Scientist: The target is the vanillate O-demethylase ferredoxin subunit from Actinomycetes.

Its sequence is: MTEHAPASFEIELRRTGVVRVVPADRTALEIVRQELPHAEFNCLQGECGACVATVLDGIPDHRDTVLSQRARDAGKRVILCVSRSLTPRLAVDL

The starting minibinder is: GPLTLAEYRRYGRRLVRQDPRLREIVRAAKAGEISMVEVQRRVRRILGAERRAQFMAYLLKQL

Predicted structure:
């Protein structure tokens, strides 16, 4: 049983080395789009996968319904519009 | 109303069945030959936004 979700975490966009805070009241996708205005999205509900990113470091806090359980356990993908991070920083291949 | 996950996947499968370019993208992604960024770049040249989401839902089931 998780007592608390992280209130904030850092997301690192590894292709440029940019690091930004994702506040508790914002999605990772919202923050990423401030840096990458063309980042893909569609449903914004964690159901379609358009906002998927590859995780290079850190452990995602998965809140989507589109990844398989095996994919969630492997931790190599994250659905930016709903998922967060269990570690203080999540590095993604963007 | 909005599409369900099953509908996204079903429509994505239909797109892939009918377009060899999309089939090649799926093959390359499953083989680890292209990144998700590269997948999105290629798919953007072929499909509009809604169909890209349908494709991605299908692809993620395959990975």
């Amino acid at each position: 049983m998780t007592e608390h979700a992280p209130a904030s975490f850092e997301i690192e966009l590894r292709r440029t080395g940019v690091v930004r805070v994702v506040p508790a009241d914002r999605t990772a996708l919202e923050i990423v789009r401030q840096e990458l205005p063309h980042a893909e999205f569609n449903c914004l509900q964690g159901e379609c996968g358009a906002c998927v990113a590859t995780v290079l470091d850190g452990i995602p806090d998965h809140r989507d319904t589109v990844l398989s359980q095996r994919a969630r356990d492997a931790g190599k993908r994250v659905i930016l519009c709903v998922s967060r991070s269990l570690t203080p920083r999540l590095a993604v291949d963007l | 109303g909005p599409l369900t996950l099953a509908e996204y996947r079903r429509y994505g499968r239909r797109l892939v069945r009918q377009d060899p370019r999309l089939r090649e993208i799926v093959r390359a992604a499953k083989a680890g030959e292209i990144s998700m960024v590269e997948v999105q770049r290629r798919v953007r040249r072929i499909l509009g936004a809604e169909r890209r989401a349908q494709f991605m839902a299908y692809l993620l089931k395959q990975l």

All structures and binding effects here are computed predictions, and experiments might show something different.

The first change is Val37Phe, in the binder's third helix. What does it do to affinity for the target?

Colleague: The starting design, our parent, has no reliable placement on the target, so Val37 has no contacts to name. The change reduces predicted affinity. The phenylalanine mutant cannot be placed either, and we keep the parent.

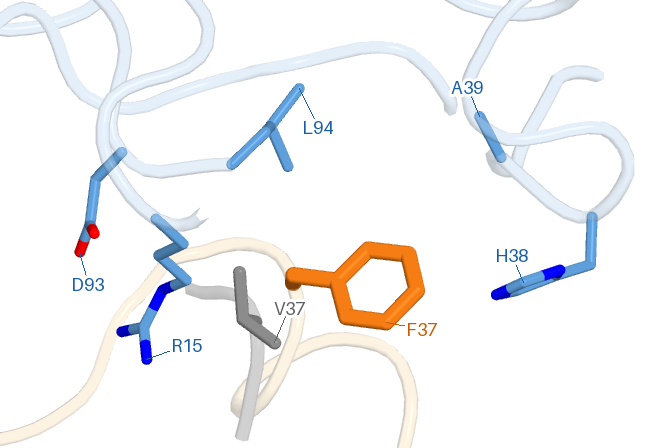
Val37Phe, with the old side chain in gray, the new one in orange, and target residues Arg15, His38, Ala39, Asp93 and Leu94 in blue. The close-ups each come from a single predicted structure, whose polar contacts are dashed; the text goes by what most predictions agree on, which may be fewer bonds.

Scientist: Does Leu60Ile, in the fourth helix, make this a weaker binder?

Colleague: Leu60 has no definite partner, and yes, the mutant is predicted to be weaker. Isoleucine moves the side chain's branch closer to the backbone, but with the binding mode still unsettled, I cannot say why that matters.

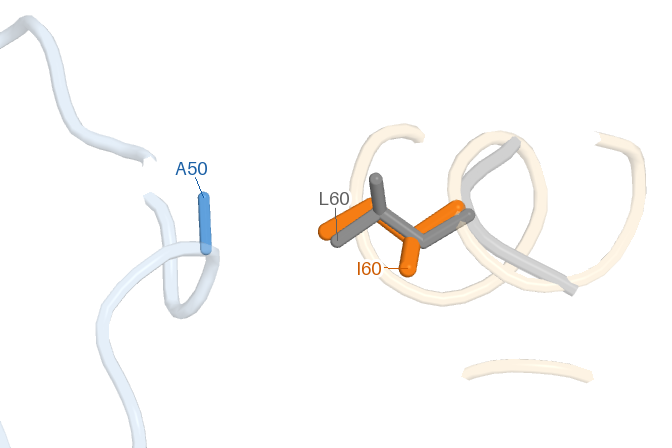
Leu60Ile and target Ala50, with the old binder laid onto the new pose.

Scientist: Which direction does binding move with Gln40Asn and Arg44Tyr together?

Colleague: Both sit in the third helix, with unknown contacts. Predicted binding moves downward. The pair shortens an amide side chain and trades a positive charge for a ring, without settling the binder on a site.

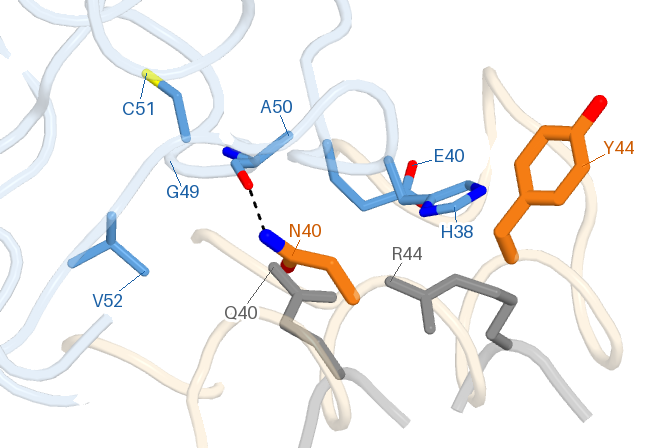
Gln40Asn and Arg44Tyr, with target residues including His38, Glu40, Ala50 and Val52.

Scientist: True or false: the Ala53Met mutant and the parent bind about equally.

Colleague: Ala53 is in the fourth helix, also without an assigned partner. False; the mutant is expected to bind worse. Methionine needs more room, but the complex is too uncertain to show whether crowding is responsible.

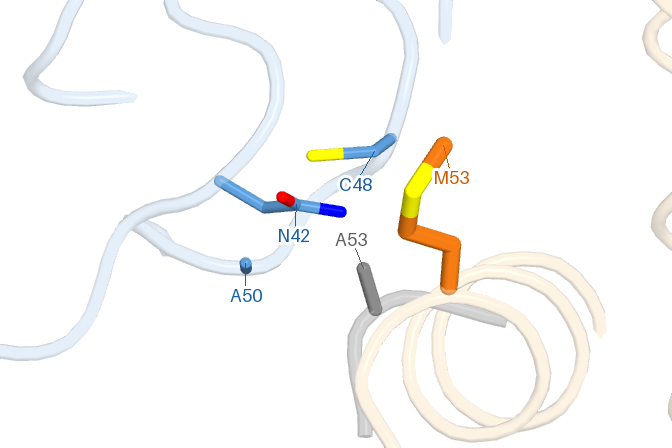
Ala53Met, with target Asn42, Cys48 and Ala50.

Scientist: What do Leu5His and Val37Met do to affinity?

Colleague: They replace hydrophobic residues in the first and third helices, neither with established contacts. Computed affinity falls. No dependable arrangement emerges, and I cannot divide the loss between them.

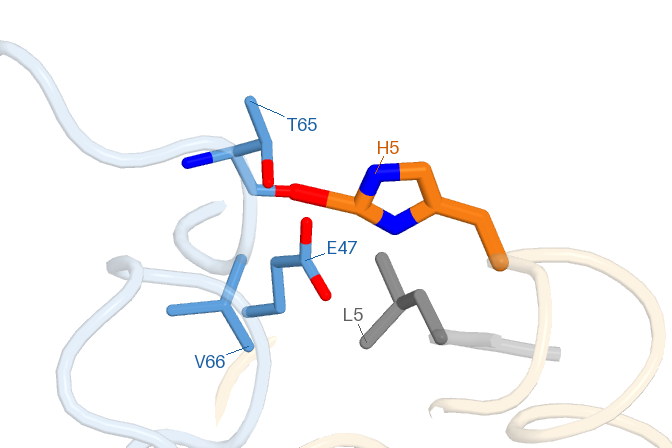
Leu5His, with target Glu47, Thr65 and Val66.

Scientist: I wonder whether Gln40Met with Met56Phe makes a weaker binder.

Colleague: What Gln40 and the fourth helix's Met56 touch in the parent is unresolved. Yes, the prediction is weaker binding. The added hydrophobic surface brings no well-defined interface, so contacts offer no explanation.

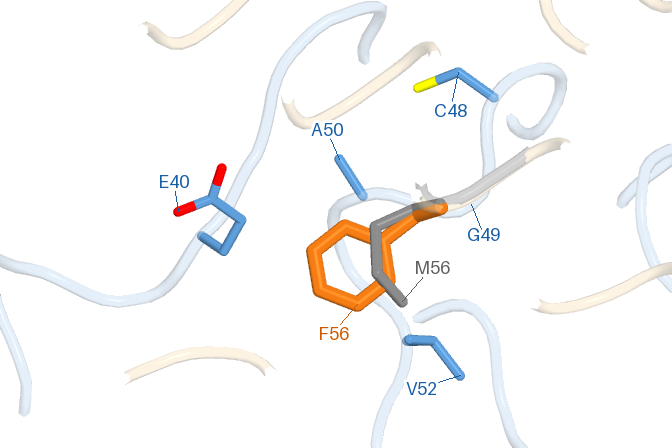
Met56Phe, with target Glu40, Cys48, Gly49, Ala50 and Val52.

Scientist: Which way does binding go with Leu5Tyr and Val37Asn, where the parent's contacts are again unknown?

Colleague: Downward, in the prediction. Both replacements add polar groups, and the binder's position remains in doubt. Every mutant so far that replaces Val37 fares worse, although only the phenylalanine one tests that position alone.

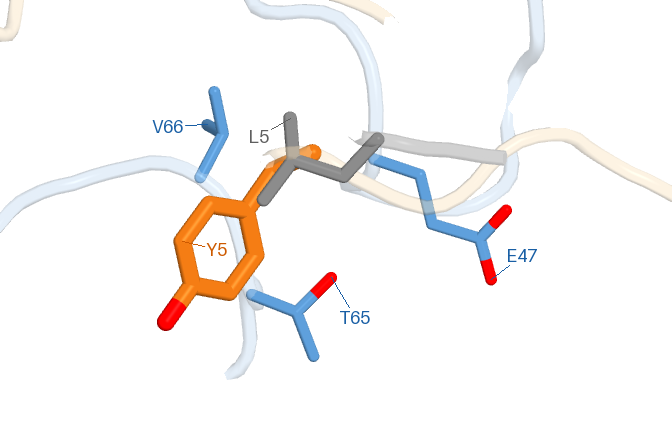
Leu5Tyr, with target Glu47, Thr65 and Val66.

Scientist: Suppose I claim that Met56Phe with Leu60Thr binds about as well as the parent. True or false?

Colleague: Those residues lie a turn apart in the fourth helix, with no trustworthy contacts. False; modelled binding is worse. Threonine generally suits a helix less than leucine, which might contribute, but there is no settled complex to inspect.

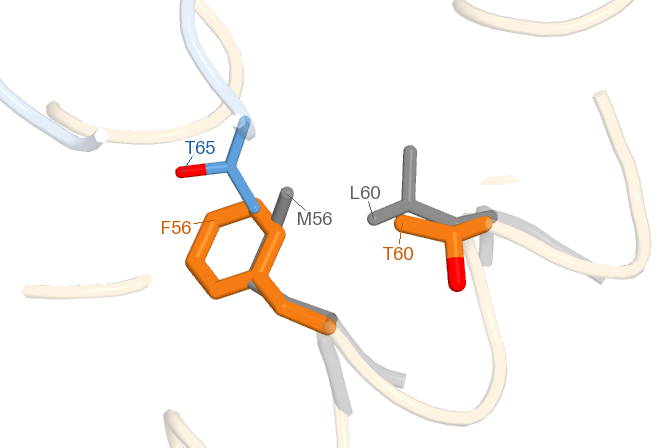
Leu60Thr and Met56Phe with target Thr65, the old binder laid onto the new pose.

Scientist: What does Met56Leu alone do to affinity?

Colleague: Met56's partners are still undetermined, and the change lowers predicted affinity. Leucine keeps the hydrophobic character in a shorter, branched shape. Its placement is just as uncertain, so the starting design remains the parent.

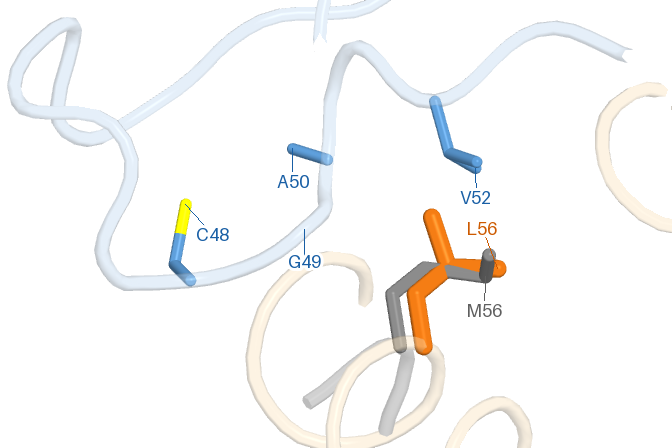
Met56Leu, with target Cys48, Gly49, Ala50 and Val52.

Scientist: Does Ser35Asp make the binder weaker?

Colleague: Ser35 is in the loop before the third helix, with no identifiable partner. Not weaker; it is predicted to be far stronger. The binder now takes a defined position, with Asp35 forming a salt bridge to target Arg15. That charge pair probably anchors it, apparently outweighing repulsion from the target's nearby Asp93. This mutant becomes the parent.

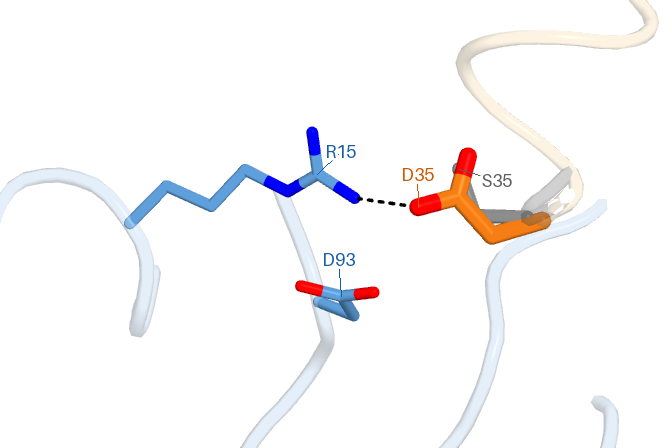
Ser35Asp, with target Arg15 and Asp93.

Scientist: Which direction does binding move with Arg44Asn?

Colleague: In the new parent, Arg44 rests against target Glu40 and forms a salt bridge with it. Predicted binding moves sharply downward. Asn44 still hydrogen-bonds to Glu40, but a short, neutral amide seems a poor substitute for a long, charged side chain. Binder Tyr8 also loses its packing against target Glu47. We keep Arg44.

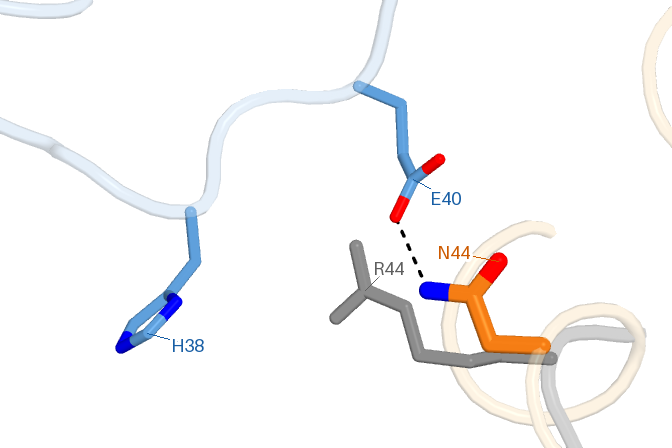
Arg44Asn, with target His38 and Glu40.

Scientist: True or false: a mutant with Arg9Asn and Arg52Gln roughly matches the parent.

Colleague: Arg9, in the first helix, hydrogen-bonds to the backbone of target Val66. Arg52, in the fourth, lies against target Glu40 and pairs with its charge. False; the mutant is predicted to bind far worse, and it no longer has a reliable placement. Losing the salt bridge is a plausible cause, but the two changes are not separated here.

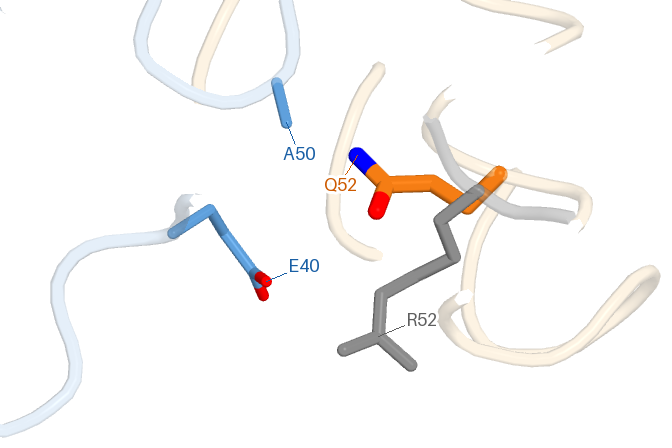
Arg52Gln, with target Glu40 and Ala50.

Scientist: What happens to affinity with Gly1Asn and Tyr8His?

Colleague: Gly1, at the binder's tip, makes no lasting contact, while Tyr8, in the first helix, packs against target Glu47 and Cys48. Expected affinity drops a long way. Asn1 gains no partner, and His8 keeps only Cys48. The smaller ring's loss of Glu47 may be the cost, though I cannot exclude an effect of Asn1. Neither change is kept.

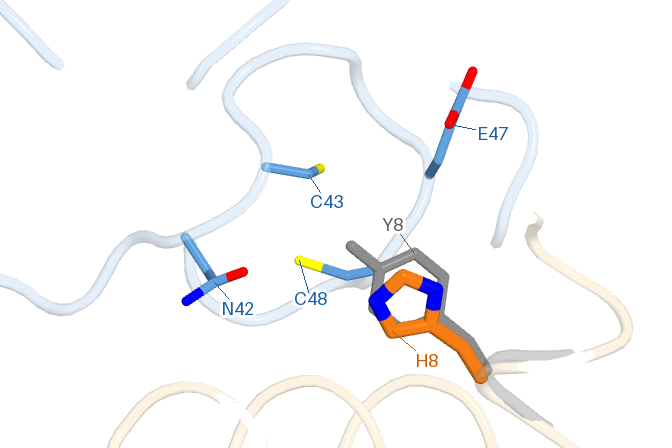
Tyr8His, with target Asn42, Cys43, Glu47 and Cys48.

Scientist: Can you tell me whether Tyr8Arg with Tyr11Arg weakens binding?

Colleague: Tyr8 has those same contacts with target Glu47 and Cys48; Tyr11, a turn further along, has no steady ones. Predicted binding is in fact stronger. Arg8 stays against Cys48 and adds a salt bridge to Glu47, while Arg11 finds no regular partner. The new charge pair is the likelier reason, although it is not tested alone. Both changes enter the parent.

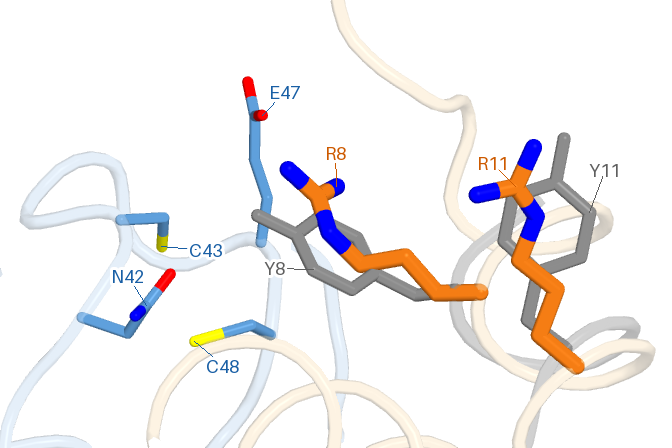
Tyr8Arg and Tyr11Arg, with target Asn42, Cys43, Glu47 and Cys48.

Scientist: Which way does binding move with Arg8Tyr and Gln40Lys?

Colleague: Arg8 holds that salt bridge and touches target Cys48. Binder Gln40 lies against target Glu40 and hydrogen-bonds to the backbone of target Ala50. Computed binding moves downward. Lys40 keeps glutamine's contacts and adds packing and a backbone hydrogen bond at target Val52. However, Tyr8 meets Glu47 and Cys48 without a salt bridge, and binder Arg44 stops packing against Glu40. Those losses may outweigh the gains, and the parent stands.

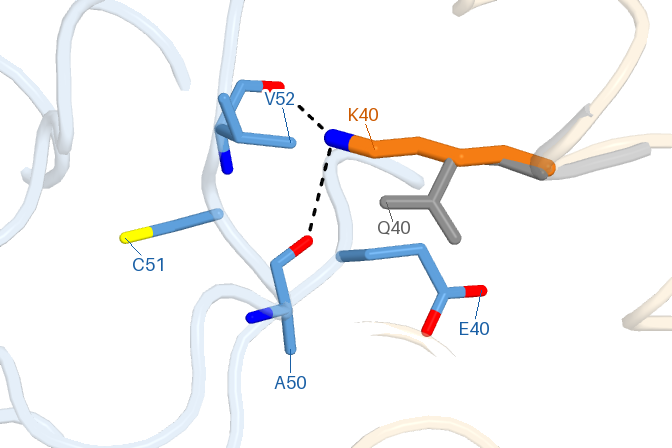
Gln40Lys, with target Glu40, Ala50, Cys51 and Val52.

Scientist: My claim is that Arg14Ala and the parent bind about equally. True or false?

Colleague: Arg14 sits in the first helix without a persistent target contact. True; they are predicted to be about equal. Ala14 has no partner either, which probably explains the tolerance. Packing lapses between binder Met36 and target Val52, and between binder Arg44 and target Glu40, at little apparent cost. The change is not carried forward.

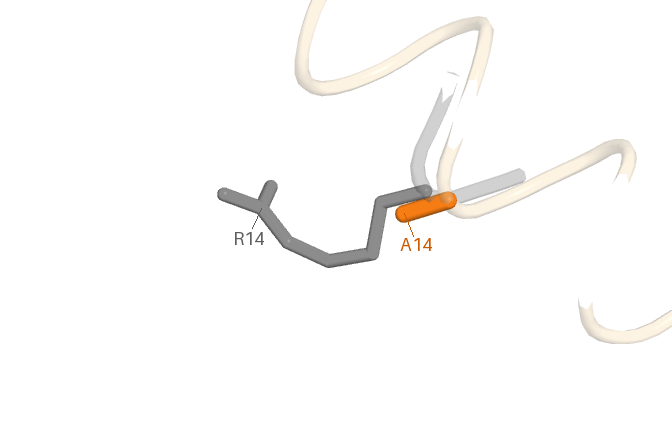
Arg14Ala, with no target residue close enough to be drawn.

Scientist: What does Arg52Val do to affinity?

Colleague: Arg52 forms a salt bridge with target Glu40, and replacing it reduces predicted affinity. Valine only grazes that glutamate and cannot complement its charge, which is the likely reason. Binder Gln40 gains a hydrogen bond to the backbone of target Val52, but that appears not to compensate. Arg52 stays.

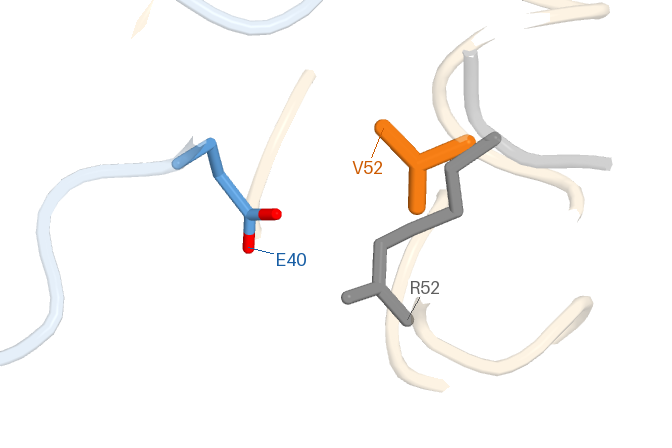
Arg52Val, with target Glu40.

Scientist: Is the binder weaker with Arg9Gln and Arg45Glu?

Colleague: Arg9 hydrogen-bonds to the backbone of target Val66, while Arg45, in the third helix, has no stable contact. No, it is expected to be stronger. Neither new residue engages the target steadily. Elsewhere, binder Gln40 gains the hydrogen bond to target Val52's backbone, and binder Leu60 loses its packing against Val66. A small shift in fit or the lower positive charge might help, but the contacts do not clearly explain the gain. Both changes are kept.

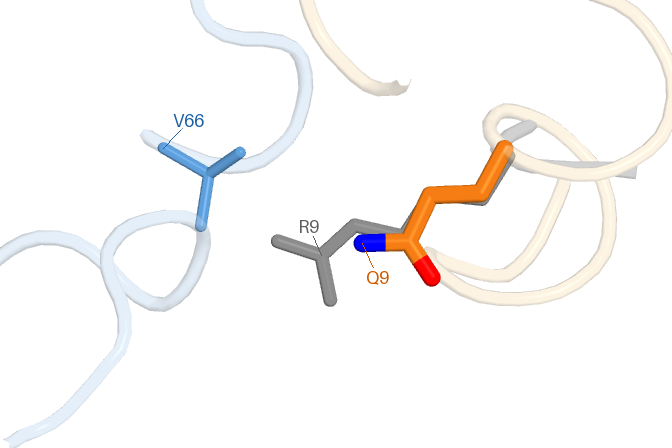
Arg9Gln, with target Val66.

Scientist: Which direction does binding take with Arg44His?

Colleague: Here Arg44 packs and forms a salt bridge with target Glu40, and also hydrogen-bonds to the backbone of target His38. Modelled binding goes down. His44 hardly reaches Glu40, and binder Gln40 loses its bond to target Val52. Like asparagine, histidine is shorter than arginine and it is mostly uncharged, suggesting that this position needs reach and positive charge. The parent is retained.

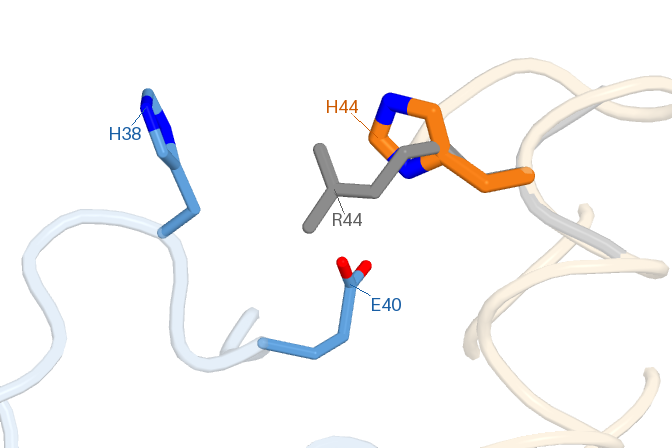
Arg44His, with target His38 and Glu40.

Scientist: Which design is best overall?

Colleague: The one carrying Tyr8Arg, Arg9Gln, Tyr11Arg, Ser35Asp and Arg45Glu. It is predicted to bind far better than the start, with a confidently modelled interface.

Its sequence is: GPLTLAERQRRGRRLVRQDPRLREIVRAAKAGEIDMVEVQRRVREILGAERRAQFMAYLLKQL

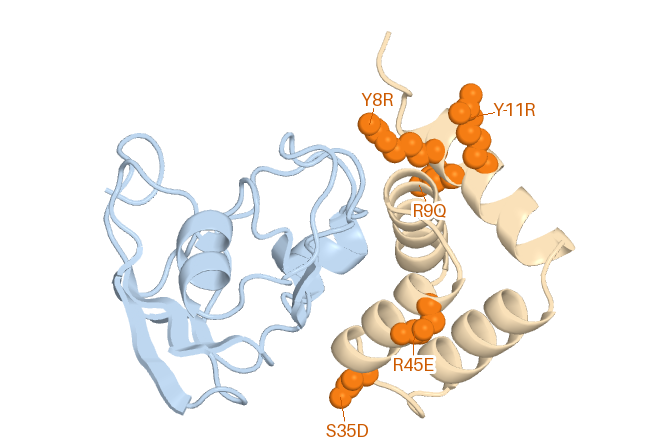
The whole final complex, with the target in pale blue, the binder in pale orange, and side chains that differ from the start as orange spheres.

Scientist: So what does this target want from a binder?

Colleague: The predictions favor complementary charges at three places: aspartate at binder position 35 facing target Arg15, arginines at 44 and 52 facing target Glu40, and arginine at 8 facing target Glu47. Single changes support positions 35, 44 and 52, whereas the case for 8 rests on paired changes. Binder Gln40 adds hydrogen bonds to the target backbone at Ala50 and Val52.

Hydrophobic binder residues complete the modelled interface. Leu5 meets target Val66, Met36 meets target Val52, and Val37 lies against target Arg15. In the fourth helix, the small Ala53 fits against target Asn42 and Cys48, Met56 against target Ala50, and Leu60 against target Gly49, Val52 and Leu67, while Ala57 makes a backbone-to-backbone hydrogen bond with target Cys48. No replacement tried among these helps, but all are made in a poorly placed binder, so those preferences are less certain.

The predictions argue against short, neutral side chains opposite the target's glutamates, and against giving up a salt bridge for extra packing or a hydrogen bond. They leave more freedom at binder positions 9, 11, 14 and 45, outside the final interface.